# Mutating a minibinder against a Paenibacillus HD-GYP protein

The target, an HD-GYP domain-containing protein from Paenibacillus: MRVIALSEKGHGGGYPLYDAMEALRRKHPDTYYHCIRTSLLAEKFAAGLELDKRESRELVQSCLMHDIGKLLIDNSILDHERKYFGSRPGALERHPAIGVRLLEPVMNSRILAAVRHQNERWDGGGTPDGLTGEHIPQYARICAILDIFDGWVMPGGHYSHRTIAGGVKELRRLAGNRLDPGLVELFIKMVRKPGALYMYGWPNAMAPNDS

The starting minibinder, 64 residues long: MTEEEEKLVELARRYLKEDDEELREAIKRMAKQNGIDDLVDDFPPDYIIGKLLRILQKMKEKRK

The site is mostly helical. The target offers nonpolar surface at Ile36, Leu40, Val60 and Leu64, and around Tyr198, Met199, Trp202 and Met206, with charges at Glu22, Arg25, Glu43 and Arg57. The binder meets it mainly through helix 1, helix 4 and the loop leading into helix 4.

All structures and binding outcomes here come from computation, not measurement. Each step mutates the best design so far and is compared with it.

## Step 1: Arg13Lys/Leu16Arg

Could Arg13Lys/Leu16Arg give the binder a tighter hold on the target?

Result: Yes, a tighter hold is predicted, and both mutations are kept. In helix 1, Leu16 lies against the target's Trp202 and Met206. Arg16 still meets Trp202 and also hydrogen-bonds to the target's Tyr33 and the backbone of Pro203. Lys13 rests on Met206, which Arg13 only grazes, and the binder's Tyr15 gains a hydrogen bond to the target's Glu22. Arginine's long stem and polar tip plausibly suit this mixed surface, though neither mutation is tested alone.

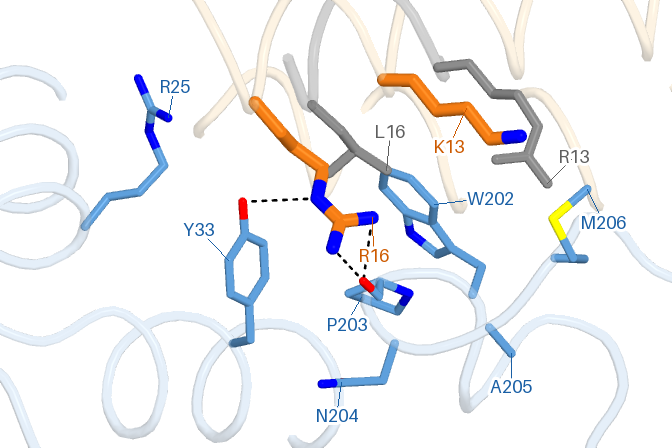
Leu16Arg and Arg13Lys near the target's Tyr33, Trp202, Pro203 and Met206, with old side chains gray, new ones orange and target residues blue. Throughout, dashed lines are the polar contacts of just the one model drawn; the text follows the consensus of the predictions, so the two can differ.

## Step 2: Gln57Tyr

How would Gln57Tyr change the interaction with the target?

Result: It is predicted to change little, so Gln57 stays. This helix 4 glutamine touches and hydrogen-bonds to the target's Tyr198. Tyrosine gives up the bond but covers both Tyr198 and Gly195, perhaps an even trade.

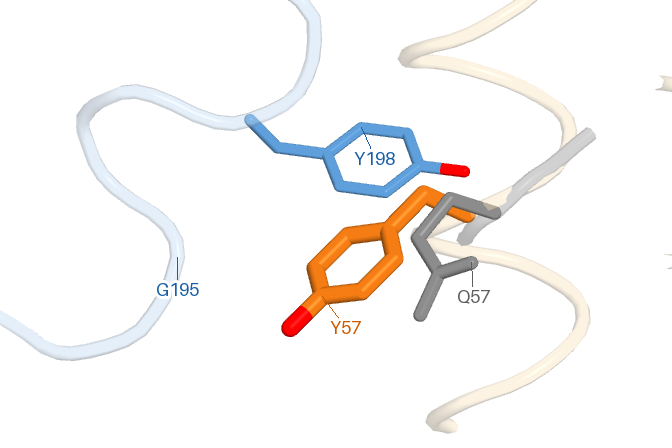
Gln57Tyr beside the target's Gly195 and Tyr198.

## Step 3: Met1Tyr

In which direction does Met1Tyr push binding?

Result: Predicted binding stays about where it is, and the mutation is dropped. The binder's Met1 has no lasting contact, whereas Tyr1 reaches the target's Met199. A contact from a chain end, which is often mobile, may be worth little.

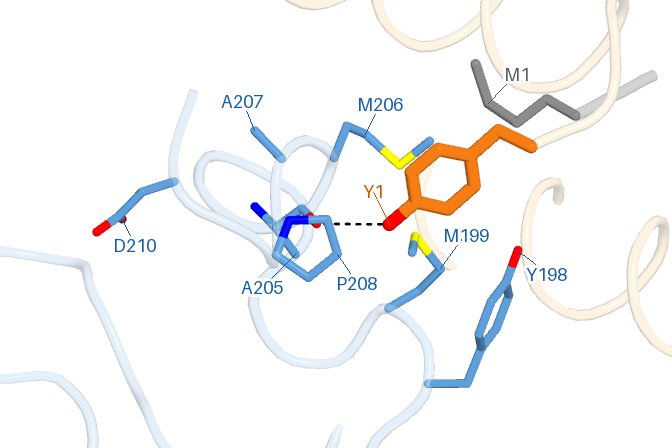
Met1Tyr with the target's Tyr198, Met199 and Met206.

## Step 4: Asp19Tyr/Phe43Leu/Asp46Phe

Might the Asp19Tyr/Phe43Leu/Asp46Phe variant be expected to bind more poorly?

Result: Yes, far poorer binding is expected, and it is discarded. The variant cannot be placed reliably, so only the old contacts offer clues. In the binder's loops, Asp19 sits near the target's like-charged Glu22, and Phe43 nestles among its Arg57, Val60, Gln61 and Leu64. Asp46, in helix 4, hydrogen-bonds to the target's Tyr32 and touches Ile36 and Trp202. Shrinking Phe43 or putting a bulky nonpolar ring at position 46 could disrupt the fit, but the effects cannot be separated.

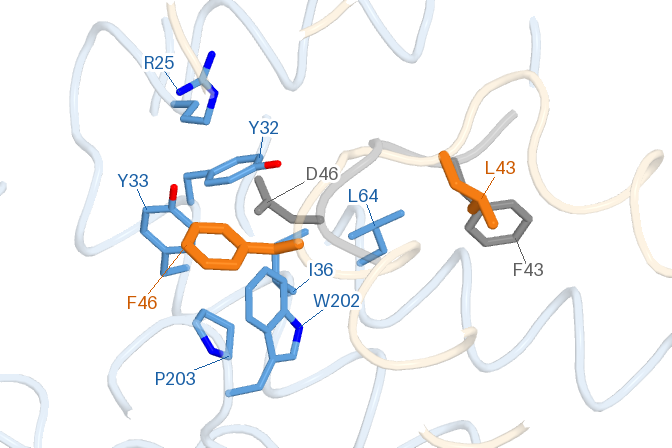
Asp46Phe and Phe43Leu, laid onto the earlier design's pose, with the target's Tyr32, Ile36, Leu64 and Trp202.

## Step 5: Tyr15Phe

Is Tyr15Phe a help, a hindrance or neither for binding?

Result: Neither, by the prediction, so Tyr15 remains. This helix 1 tyrosine hydrogen-bonds to the target's Glu22 and leans on Arg25. Phenylalanine lacks the hydroxyl and only brushes those residues and Tyr18, which suggests the old contacts contribute little.

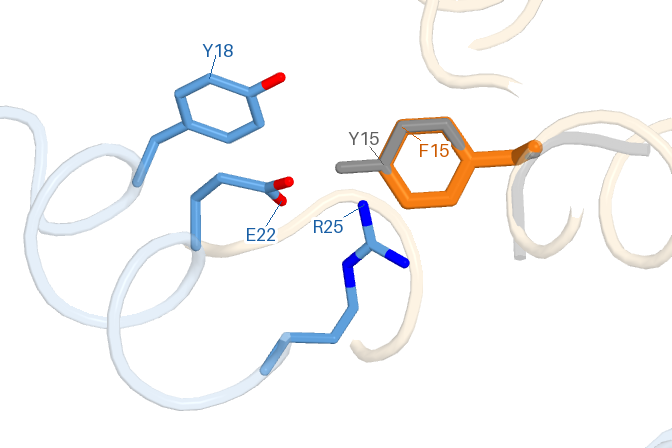
Tyr15Phe near the target's Tyr18, Glu22 and Arg25.

## Step 6: Ile49Val

Could Ile49Val tighten the binder's hold?

Result: No, the modelled hold stays similar, and Ile49 is retained. Both side chains reach from helix 4 to the target's Trp202, so isoleucine's extra carbon appears dispensable.

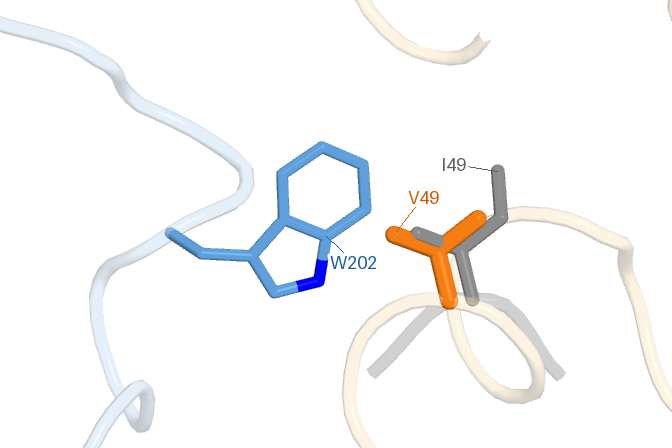
Ile49Val against the target's Trp202.

## Step 7: Asp42Lys/Lys51Ala/Arg54His

What would Asp42Lys/Lys51Ala/Arg54His do to the interaction?

Result: It is predicted to weaken it greatly, and is rejected. The binder's loop residue Asp42 forms a salt bridge with the target's Arg57, while Lys51 and Arg54 in helix 4 pair with the target's Glu43. Arg54 also hydrogen-bonds to the target backbone at Leu40 and Tyr198. None of the replacements keeps a stable contact, and the binder sits differently. Losing these complementary charges together is a likely cause.

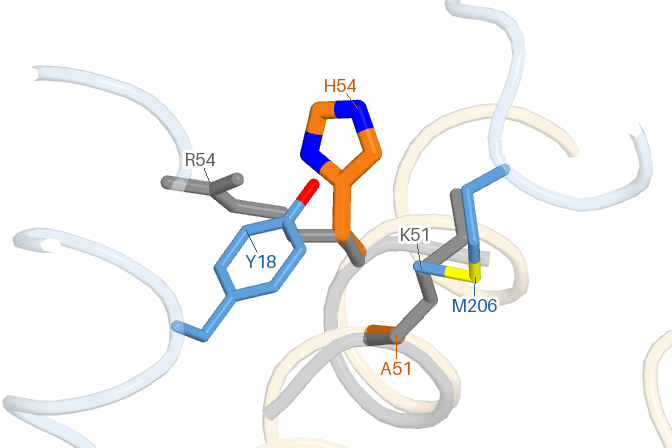
Arg54His and Lys51Ala, with the old binder laid onto the new pose and the target's Tyr18 and Met206 drawn.

## Step 8: Tyr15Phe/Lys51Phe/Lys64Arg

Which way does Tyr15Phe/Lys51Phe/Lys64Arg move binding?

Result: Sharply downward in the prediction, so nothing is kept. No trustworthy bound arrangement emerges. Tyr15Phe is tolerated alone, and the binder's terminal Lys64 has no regular partner on the target. Suspicion therefore falls on Lys51Phe, whose uncharged ring cannot form the salt bridge to the target's Glu43, although that mutation is not isolated.

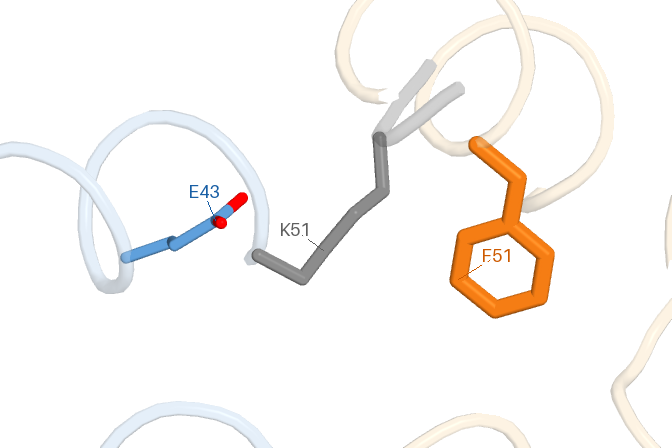
Lys51Phe, laid onto the earlier design's pose, beside the target's Glu43.

## Step 9: Phe43Tyr

Should the Phe43Tyr variant be expected to bind less well?

Result: No, similar binding is expected, and Phe43 stays. Tyrosine at this loop position hydrogen-bonds to the target's Gln61 and still touches Leu64, but leaves Arg57 and Val60. Hydrogen bonds elsewhere, to the target's Trp202 and Tyr198, also disappear, so gains and losses may cancel.

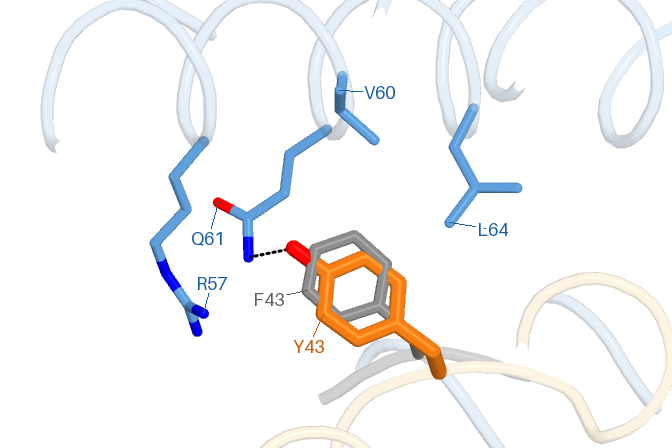
Phe43Tyr among the target's Arg57, Val60, Gln61 and Leu64.

## Step 10: Asp38Asn/Tyr47Trp

What is the verdict on Asp38Asn/Tyr47Trp: help, hindrance or neither?

Result: Neither, as computed, and the pair is set aside. Asn38, in helix 3, loses aspartate's salt bridge to the target's Arg57. In helix 4, Trp47 keeps tyrosine's contacts with the target's Leu40 and Val60, hydrogen-bonds to Ser39 and reaches Glu43. Some contacts with the target's Trp202 and Tyr198 are lost. The larger ring seems to fit, with no net benefit in this pairing.

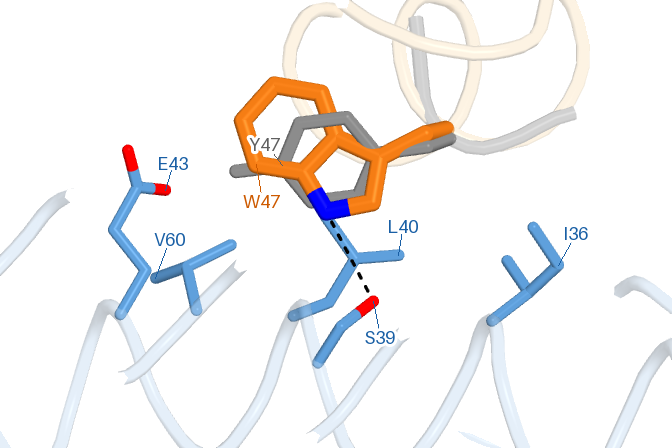
Tyr47Trp with the target's Ser39, Leu40, Glu43 and Val60.

## Step 11: Val9Phe/Lys17Arg/Gln57Tyr

Could Val9Phe/Lys17Arg/Gln57Tyr give a firmer grip on the target?

Result: Yes, the predicted grip is firmer, and this becomes the best design so far. Val9 and Lys17 in helix 1 have no persistent contacts at this stage, whereas Phe9 rests on the target's Met206 and Arg17 skims Pro208. Tyr57 again trades a hydrogen bond for contact with the target's Gly195, and the binder's Tyr15 loses its bond to Glu22. Since Gln57Tyr alone changes little, phenylalanine's longer nonpolar reach is a plausible contributor, but the gain belongs to the combination.

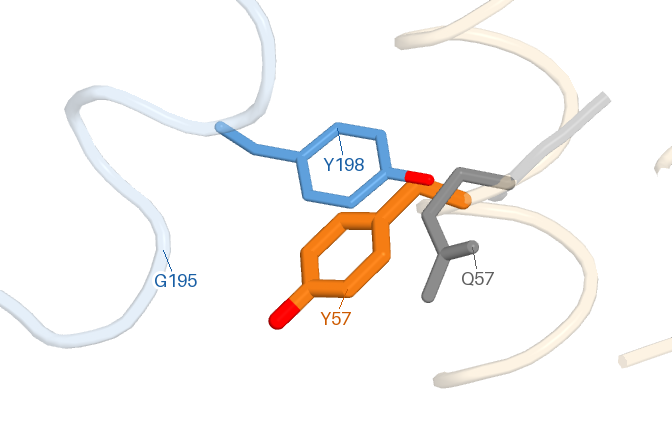
Gln57Tyr next to the target's Gly195 and Tyr198.

## Step 12: Asp19Glu/Tyr57His

How would Asp19Glu/Tyr57His alter the interaction?

Result: It is expected to weaken it, so neither mutation is adopted. The binder's Asp19 now forms a salt bridge with the target's Arg25. Glu19 keeps this and adds one to Arg26, while staying near the negative Glu22. His57 touches the target's Tyr198 but not Gly195. Reduced packing or glutamate's greater flexibility may outweigh the extra charge pair.

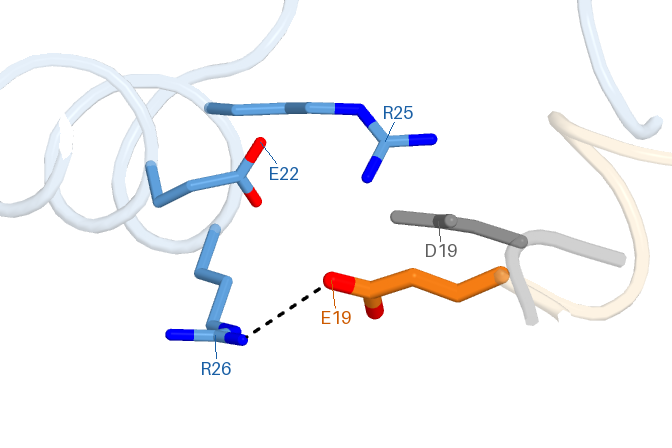
Asp19Glu near the target's Glu22, Arg25 and Arg26.

## Step 13: Asp42Leu/Tyr57Ala

In which direction does Asp42Leu/Tyr57Ala shift binding?

Result: Predicted binding goes down, and the variant is dropped. Leu42 touches the target's Arg57 but cannot pair with its charge as aspartate does, though the binder's Asp38 picks up a salt bridge there. Ala57 keeps contact with the target's Tyr198 and loses Gly195. Either the missing charge or the missing ring could be responsible.

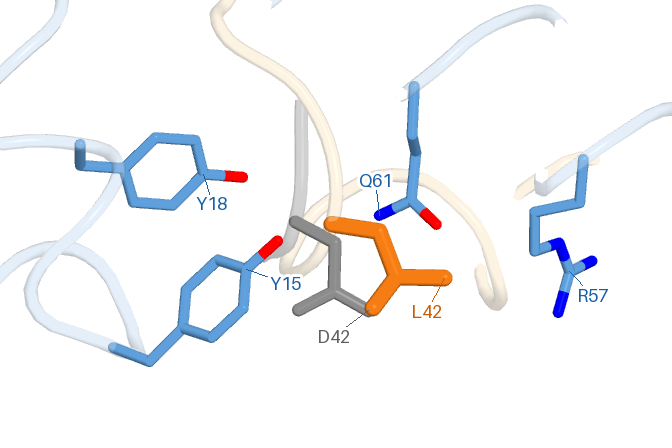
Asp42Leu with the target's Tyr15, Tyr18, Arg57 and Gln61.

## Step 14: Phe9Trp/Asp19Asn/Arg54Lys

Might Phe9Trp/Asp19Asn/Arg54Lys make binding poorer?

Result: Yes, poorer binding is expected, and the best design so far stands. Trp9 extends from the target's Met206 onto Met199 and Trp202. Asn19 exchanges the salt bridge with the target's Arg25 for a hydrogen bond to Glu22. Lys54 preserves arginine's links to the target's Glu43 and Leu40 but misses the Tyr198 backbone, and the binder's Glu5 also loses its bond to Tyr198. Arginine's branched tip may span this spot better, though any of the mutations could contribute.

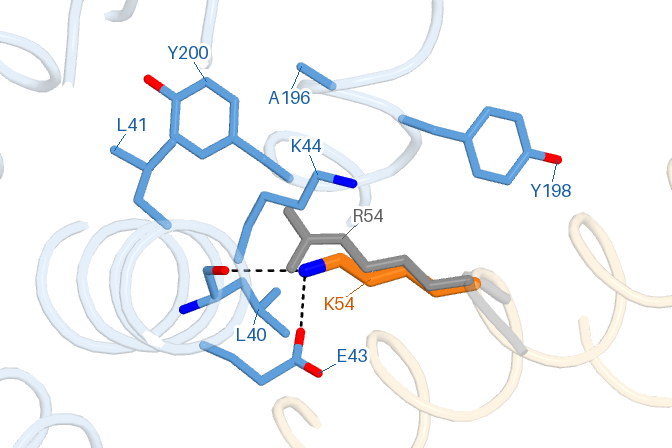
Arg54Lys with the target's Leu40, Glu43 and Tyr198.

## Step 15: Pro45Leu

Does Pro45Leu help binding, hinder it or do neither?

Result: It is predicted to help, and is kept. Pro45, at the start of helix 4, touches the target's Tyr18, while Leu45 has no consistent contact, so its own contacts do not explain the gain. The neighbouring Asp46 acquires a salt bridge to the target's Arg25, perhaps because removing proline lets the backbone adjust. That bridge also appears in step 14, so it does not guarantee improvement.

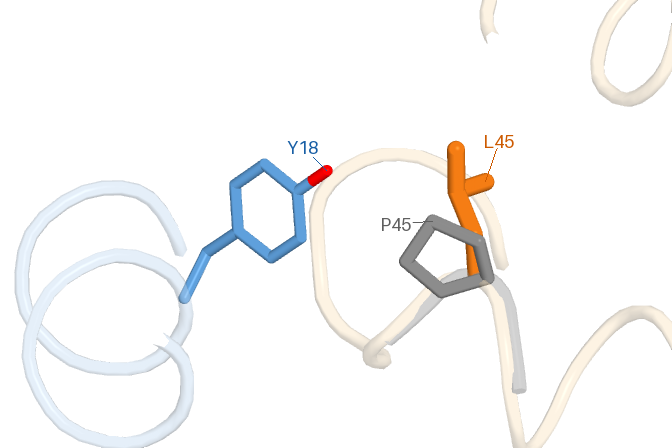
Pro45Leu near the target's Tyr18.

## The final design

The overall best design comes from step 15 and carries Val9Phe/Arg13Lys/Leu16Arg/Lys17Arg/Pro45Leu/Gln57Tyr. It is predicted to bind far better than the starting design, with a confidently modelled interface.

Its sequence: MTEEEEKLFELAKRYRREDDEELREAIKRMAKQNGIDDLVDDFPLDYIIGKLLRILYKMKEKRK

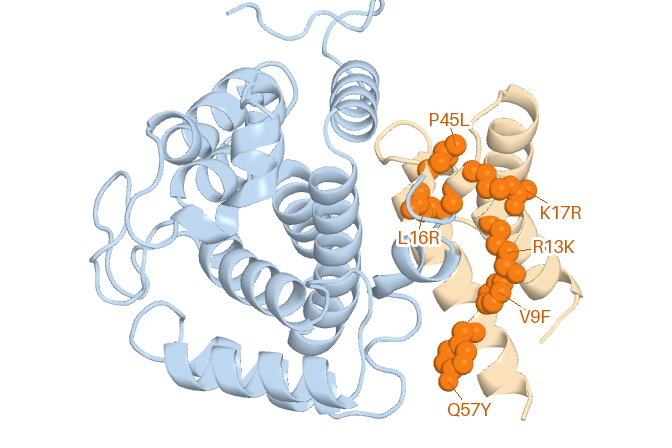
The whole final complex, with the target pale blue, the binder pale orange and side chains that differ from the start as orange spheres.

## What does this target want from a binder?

The predictions favor complementary charges: the binder's Asp42 facing the target's Arg57, Lys51 and Arg54 facing Glu43, and Asp19 and Asp46 facing Arg25. They also favor keeping the nonpolar contacts, with aromatic rings at binder positions 43 and 47 against the target's Leu40, Val60 and Leu64, and aliphatic side chains at 49 and 53 on its Trp202. Conservative swaps at 43, 47 and 49 appear tolerated.

In helix 1, the favored combinations put Phe9 and Lys13 on the target's Met206, and Arg16 within hydrogen-bonding reach of its Tyr33 and Pro203. Leucine is preferred to proline at binder position 45, and variants that shrink Tyr57 fare worse, though only alongside other mutations.

The predictions argue most strongly against stripping charges from binder positions 42, 46, 51 and 54, with the caution that this evidence comes from combined mutations. They give little reward for an added contact at the binder's N terminus, or for a new hydrogen bond that costs existing contacts.